# Editing a minibinder against a bacterial esterase

Our target is a bacterial esterase: MPKDMNNPVDHINTSQADSLPGVLEFRWTEAGKGLVRGGFEVAPKHFSPHGLLHGAAIVALADSACGFGCLASLPEGARGFATSELKTNFIGTARDGRVSCEARLVHAGRTTQVWDAEIRSEASGRTIALFRCTQMLLYPAASTGGRQTSTEQS

We start from this minibinder: GRYIPEKWRVIIIGARKGKLLLVVDIDGEVFFISARQESEELRVENPVKVQGKNYKLTLDMIVKDDEILEVELRLDELTEEEVNN

Predicted complex (target, then binder):
């Protein structure tokens, strides 16, 4: 890459430090319309008490990815979103190495977006989880004078 | 040179402890930009790449209660020398 530092994820990675994705040490490598990529290096904080990668860490990664993707993909007039539904199928695990997530927009409606995410272990090259969520898009309640704020879900 | 976008939008997607996280959409290209807000009036400057060229993005904003009341966007092309700084 040239020397310019116009990577849009740098702002996300620095801004999240005190929130859940930051505490879990997620790092984003791409974030734009319809696509987000990121991951984390497996560490003790990501484990369940039984020594397996905690499913909630996987869900947090996928949900965060889909949230940033939704915010980058908002149709005109929408100011944020709320997640109404999510589902994860845990089909593998990881004990070390990098866990990666690729989130893709699969349905872009005026009032909803549906996102898929695939979570992989880079050490094994295998998919360890499949994730889907539905985002309900938020519009100003009074068509005039509404605030332009983020949703608290990212 | 100066780039004049056909469509653009700025949305505040996070506001905590005097820091804003913005989504800026310029002709379909999306940028996440953070900025420190010290008053209701603020200027945000950030290098961006639009359609393969580097620009200095300048946003002059009035933000009150996490709501953008006014925003002006400018994109001024950066030289290779300016990009390296």
């Amino acid at each position: 890459m040239p020397k310019d530092m116009n990577n849009p994820v740098d702002h996300i990675n620095t801004s999240q430090a005190d929130s859940l994705p930051g505490v879990l040490e997620f790092r984003w490598t791409e974030a734009g319309k319809g696509l987000v990529r990121g991951g984390f290096e497996v560490a003790p904080k990501h484990f369940s008490p039984h020594g397996l990668l905690h499913g909630a860490a996987i869900v947090a990664l996928a949900d965060s990815a889909c949230g940033f993707g939704c915010l980058a993909s908002l149709p005109e007039g929408a100011r944020g979103f709320a997640t109404s539904e999510l589902k994860t199928n845990f089909i593998g695990t990881a004990r070390d190495g990098r866990v990666s997530c690729e989130a893709r927009l699969v349905h872009a409606g005026r009032t909803t977006q549906v996102w898929d995410a695939e979570i992989r272990s880079e050490a094994s090259g295998r998919t360890i989880a499949l994730f889907r969520c539905t985002q309900m898009l938020l519009y100003p309640a009074a068509s005039t004078g509404g605030r332009q704020t983020s949703t608290e879900q990212s | 040179g100066r780039y004049i976008p056909e469509k653009w939008r700025v949305i505040i997607i996070g506001a905590r402890k005097g820091k804003l996280l913005l989504v800026v959409d310029i002709d379909g290209e999306v940028f996440f930009i953070s900025a420190r807000q010290e008053s209701e009036e603020l200027r945000v400057e950030n290098p961006v790449k639009v359609q393969g060229k580097n620009y200095k993005l300048t946003l002059d904003m009035i933000v009150k209660d996490d709501e953008i009341l006014e925003v002006e966007l400018r994109l001024d092309e950066l030289t290779e020398e300016e990009v390296n700084n």

Every structure and outcome here is computed, by predicting the complex and assessing its interface, rather than measured.

## Trial 1: R16I and F32R

The starting design is our first reference. Binder Arg16 grazes target Asp18 and Ser19, while binder Phe32 nestles among target Pro8, Ile12, Ala31, Phe68 and Ala72.

The result is a large predicted loss, with no reliable pose. Putting a charge into that hydrophobic patch is a likely cause, though both edits come together.

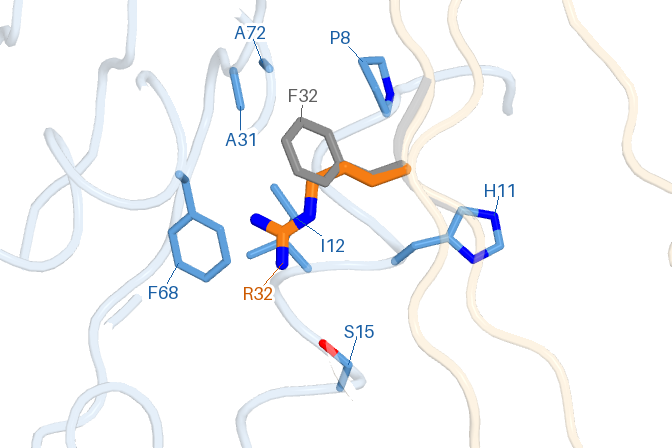
F32R overlaid on the reference pose near target Pro8, Ile12 and Phe68, with the old side chain gray, the new one orange and target residues blue. These views use one predicted model apiece and draw its polar contacts as dashes; a bond that most other predictions lack is treated as absent in the text.

## Trial 2: R16K and I33H

Both binder residues make only glancing contact: Arg16 with target Asp18 and Ser19, Ile33 with target His11.

This variant is predicted to bind worse. Lys16 has no steady partner, and His33 still only grazes the target. Binder Lys17 loses its salt bridge to target Asp18, and binder Leu21 leaves target Ser15, so the harm may be indirect.

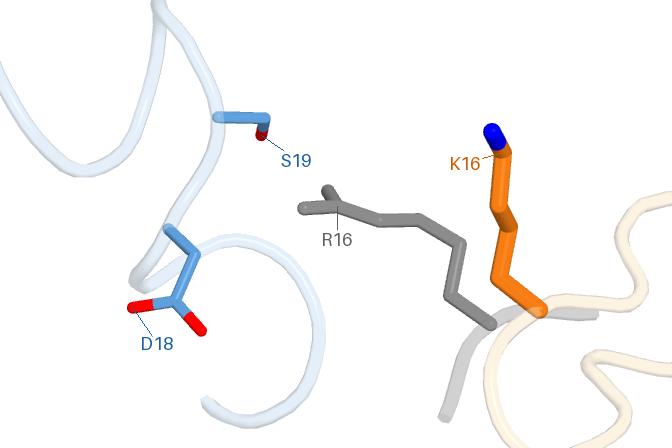
R16K beside target Asp18 and Ser19.

## Trial 3: K19F and F32L

Binder Lys19 brushes target Thr14, and binder Phe32 fills the hydrophobic patch. What happens with leucine there?

We get a large predicted loss and no dependable pose. Leucine is hydrophobic too, so the ring's size and shape may matter, although K19F could contribute.

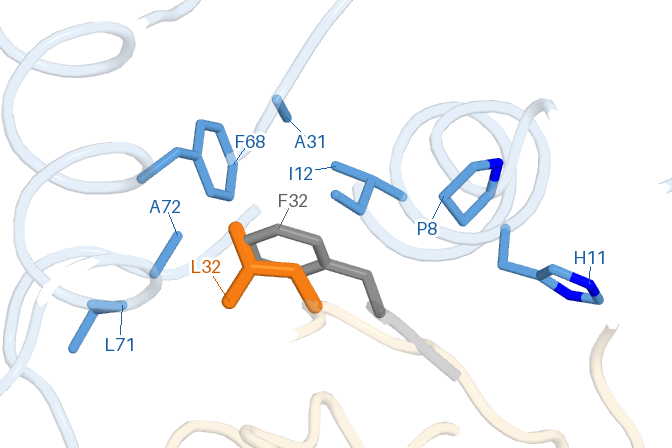
F32L among target Pro8, Ile12, Phe68 and Ala72.

## Trial 4: I13Y and R16K

On the binder's first strand, Ile13 rests against target Leu71, and Arg16 skims target Asp18 and Ser19.

Predicted binding is about the same. The pose shifts, Tyr13 reaches target Phe68 as well as Leu71, and binder Lys17 loses its salt bridge. Perhaps these effects cancel.

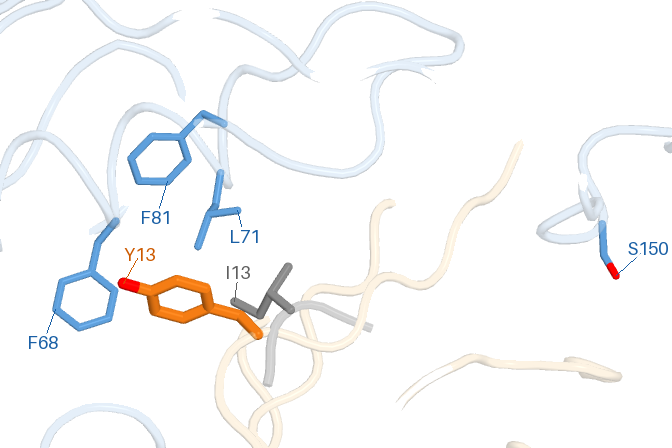
I13Y near target Phe68 and Leu71.

## Trial 5: D66N and E67Q

Here we neutralize binder Asp66, in a loop, and Glu67, on the sixth strand. Neither holds a target contact.

The prediction is essentially unchanged, plausibly because neither amide engages the target either. A shifted pose brings binder Trp8 against target Gln148 and Thr149 and gives binder Leu69 a backbone hydrogen bond with target Arg147, without net benefit.

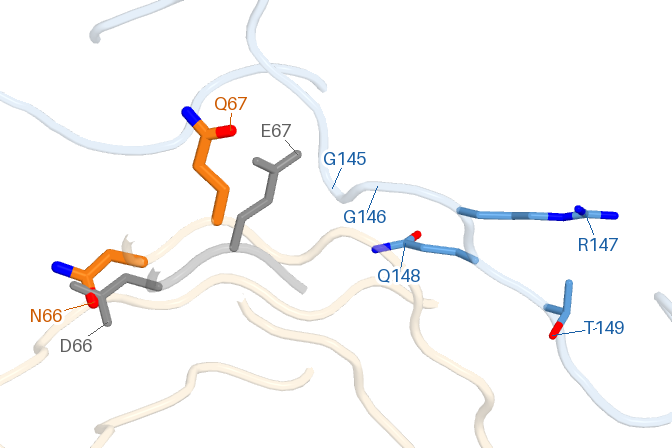
D66N and E67Q near target Gly145 through Thr149.

## Trial 6: G28L and F32P

Binder Gly28 sits in a loop, just reaching target Lys33. Binder Phe32 projects from the third strand into the hydrophobic patch.

This is expected to be a far weaker binder, and no convincing pose emerges. Proline removes the ring and probably distorts the strand; losing glycine may also strain the loop.

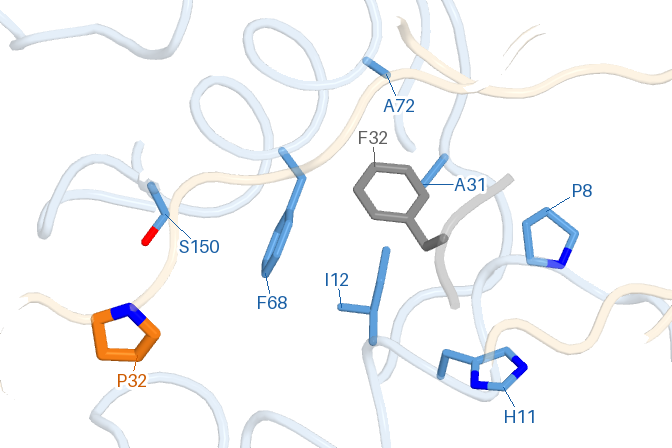
F32P overlaid on the reference pose near target Pro8, Ile12 and Phe68.

## Trial 7: V30Y and I33S

Staying on the binder's third strand, Val30 lies against target Lys33 and Ala72, and Ile33 brushes target His11.

The predicted loss is large, and the binder's placement becomes uncertain. Tyrosine may be too bulky here, or serine may support the strand less well.

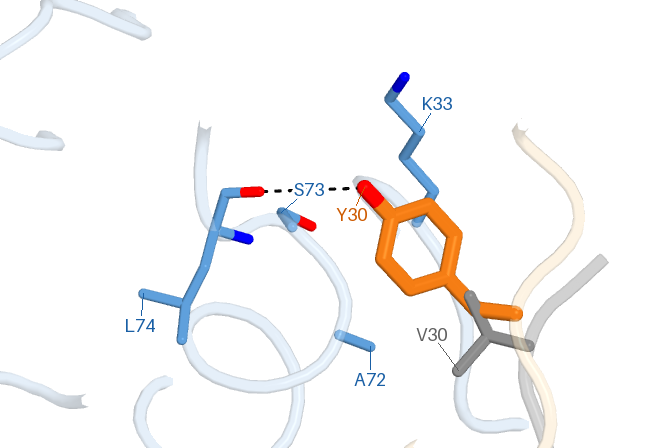
V30Y beside target Lys33 and Ala72.

## Trial 8: D66G and N84D

Now we edit two binder loop residues. Asp66 has no lasting target contact, and Asn84 only grazes target Lys3.

Predicted binding stays level. The pose moves and neither new residue settles on the target, suggesting that both positions are peripheral.

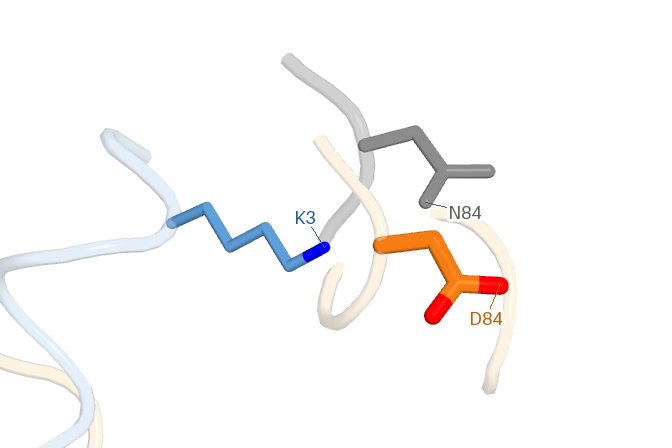
N84D near target Lys3.

## Trial 9: R9H and V30Q

Binder Arg9 hydrogen-bonds to the backbone of target Leu74 and Pro75, while binder Val30 leans on target Lys33 and Ala72.

The variant is predicted to bind far worse, with no trustworthy pose. Both trials that replace Val30 fare badly, hinting that a compact, nonpolar side chain fits there, though neither isolates it.

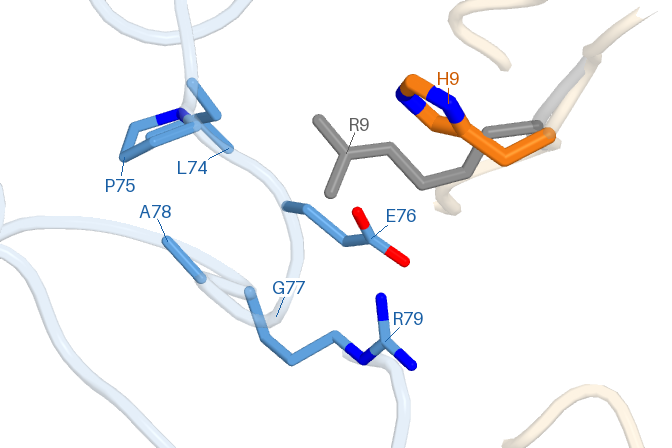
R9H overlaid on the reference pose near target Leu74 and Pro75.

## Trial 10: I13H and F32Y

Binder Ile13 touches target Leu71. Binder Phe32, in its hydrophobic patch, gains just a hydroxyl.

We see a large predicted loss and no reliable placement. Burying an unpaired hydroxyl could be costly, but so could setting a polar histidine against target Leu71.

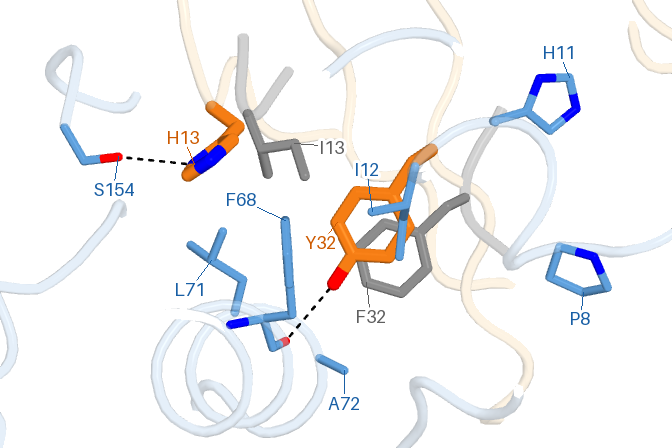
F32Y and I13H near target Ile12, Phe68 and Leu71.

## Trial 11: D25S and K49L

Binder Asp25, on the second strand, forms a salt bridge with target Lys33. Binder Lys49 skims target Pro2 and Asn6.

We expect a weaker binder. Neither new residue holds a contact, although the shifted pose brings binder Trp8 to target Ser150 and binder Asn54 to target Met5. The missing charge pair is the likeliest explanation.

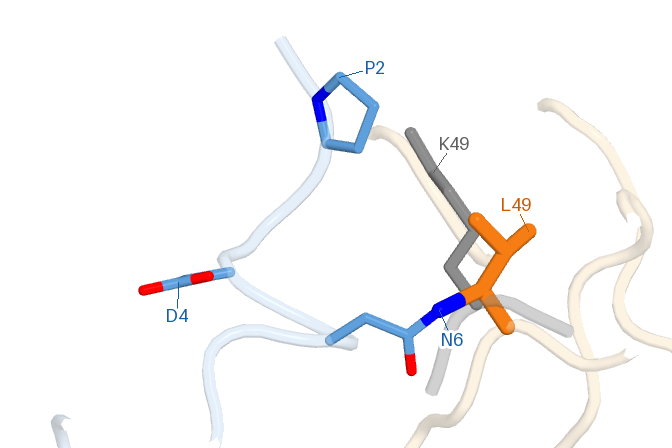
K49L near target Pro2, Asp4 and Asn6.

## Trial 12: S34P and D66G

Binder Ser34 sits against target His11, hydrogen-bonding to it through both backbone and side chain. Binder Asp66 has no regular partner.

This gives a predicted loss. Pro34 still touches target His11, but both hydrogen bonds vanish, as does binder Lys17's salt bridge. Since D66G is tolerated in trial 8, proline's constrained backbone is the main suspect.

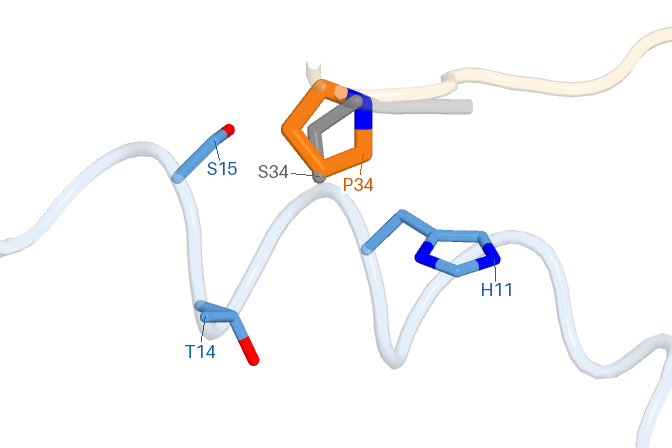
S34P beside target His11, Thr14 and Ser15.

## Trial 13: K19P and F32R

We return to binder Lys19, lightly touching target Thr14, and binder Phe32 in the hydrophobic patch.

Binding is predicted to be far worse, and no clear pose forms. As in trial 1, arginine probably suits this patch poorly; proline may also disrupt the second strand.

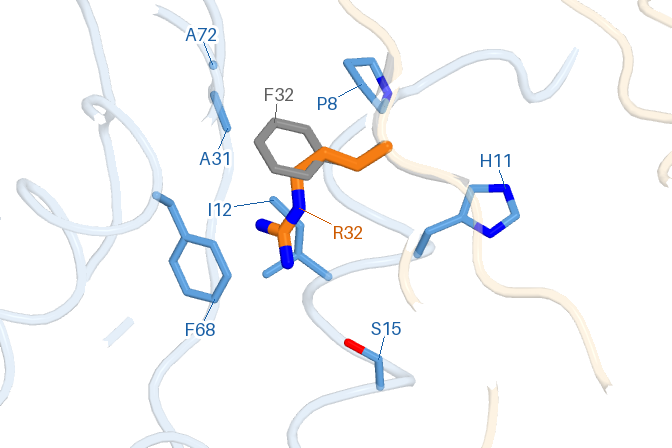
F32R overlaid on the reference pose near target Ile12, Phe68 and Ala72.

## Trial 14: S34L and P47N

Recall that binder Ser34 hydrogen-bonds to target His11. Binder Pro47, on the fourth strand, makes no steady contact.

This is a predicted gain, and both edits enter the reference. In a shifted pose, Leu34 keeps the backbone hydrogen bond and lies along target His11, Thr14 and Ser15. Asn47 pairs its backbone with that of target Asn6 and, like binder Asn54, meets target Met5. Broader packing and a backbone freed from proline may both help.

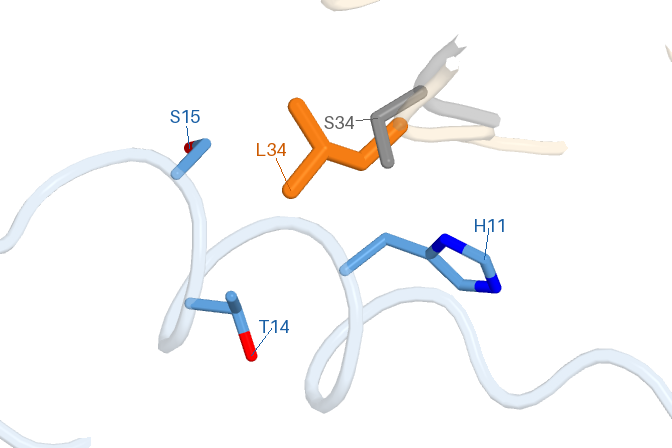
S34L beside target His11, Thr14 and Ser15.

## Trial 15: R9W and V83S

In our new reference, binder Arg9 rests on target Leu74 and hydrogen-bonds to the target backbone at Leu74, Pro75 and Ala78. Binder Val83 grazes target Pro2 and Met5.

The variant is expected to be a stronger binder and becomes the reference. Binder Trp9 and Lys7 lie against target Glu76, binder Phe32 reaches target Leu71, and Ser83 only brushes the target's N-terminus. Tryptophan's broad ring may compensate for the lost hydrogen bonds, but we cannot separate the edits.

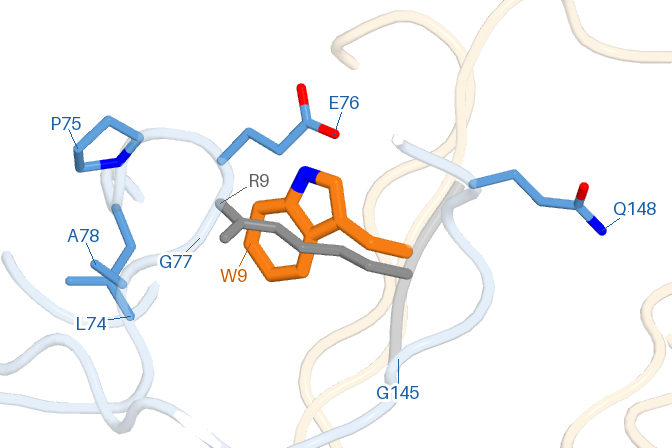
R9W near target Leu74, Pro75 and Glu76.

## Trial 16: F31L and I68M

Binder Phe31 presses against target Asn6, while binder Ile68 has no persistent contact.

The predicted loss is large. The pose shifts, leaving Leu31 skimming target Pro8 and Met68 skimming target Thr144 through Gly146. Target Asn6 loses its hydrogen bond with binder Phe32 and its backbone pairing with binder Asn47, though another bond to Asn47 forms. Phe31 may help hold this target loop in place.

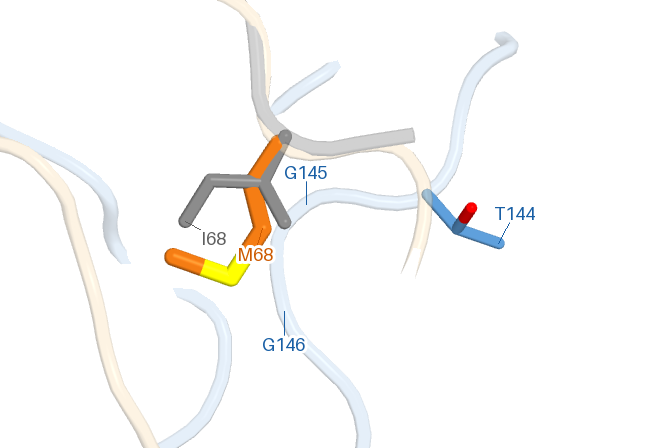
I68M near target Thr144, Gly145 and Gly146.

## Trial 17: I11V and I13G

We shorten two side chains on the binder's first strand: Ile11, which touches target Arg79, and Ile13, which touches target Leu71.

This design is predicted to bind better, so we keep both edits. Val11 contacts target Leu74 and Arg79, while Gly13 hardly reaches the target. Binder Leu21, Val23 and Phe32 gain packing with target His11, Leu71 and Phe68, respectively, though packing against target Glu76 is lost. Less bulk may let neighboring strands settle closer.

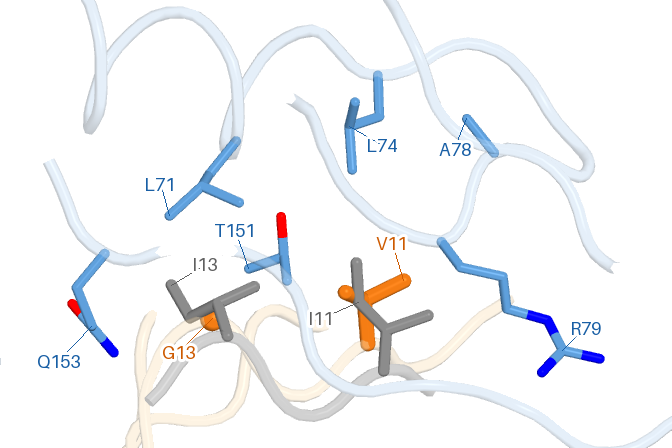
I11V and I13G near target Leu71, Leu74 and Arg79.

## What the predictions favor

The best design carries R9W, I11V, I13G, S34L, P47N and V83S, and is predicted to bind far better than the start: GRYIPEKWWVVIGGARKGKLLLVVDIDGEVFFILARQESEELRVENNVKVQGKNYKLTLDMIVKDDEILEVELRLDELTEEESNN

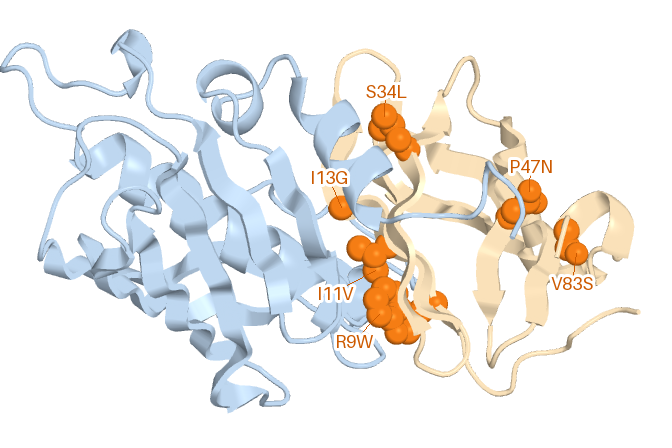
The final complex, with the target pale blue, the binder pale orange and side chains that differ from the start as orange spheres.

So what does this target want? Because edits come in pairs, our answers are inferences. The predictions favor phenylalanine at binder position 32, against target Pro8, Ile12, Phe68, Leu71 and Ala72. Around it, they favor the binder's compact Val30, aromatic Phe31 and aliphatic Leu21, Val23 and Leu34. On the first strand, they favor nonpolar Trp9 and Val11 against target Leu74, together with a tiny Gly13.

Polar contacts complete the interface. Binder Asp25 pairs with target Lys33, binder Arg16 and Lys17 with target Asp18, and binder Lys7 with target Glu76. The binder's backbone hydrogen-bonds to target Asn6 from positions 32 and 47, and to target His11 from position 34.

The predictions argue against proline at those three binder positions, any tested replacement of Phe32, a larger or polar residue at 30, losing the ring at 31, and removing the negative charge at 25.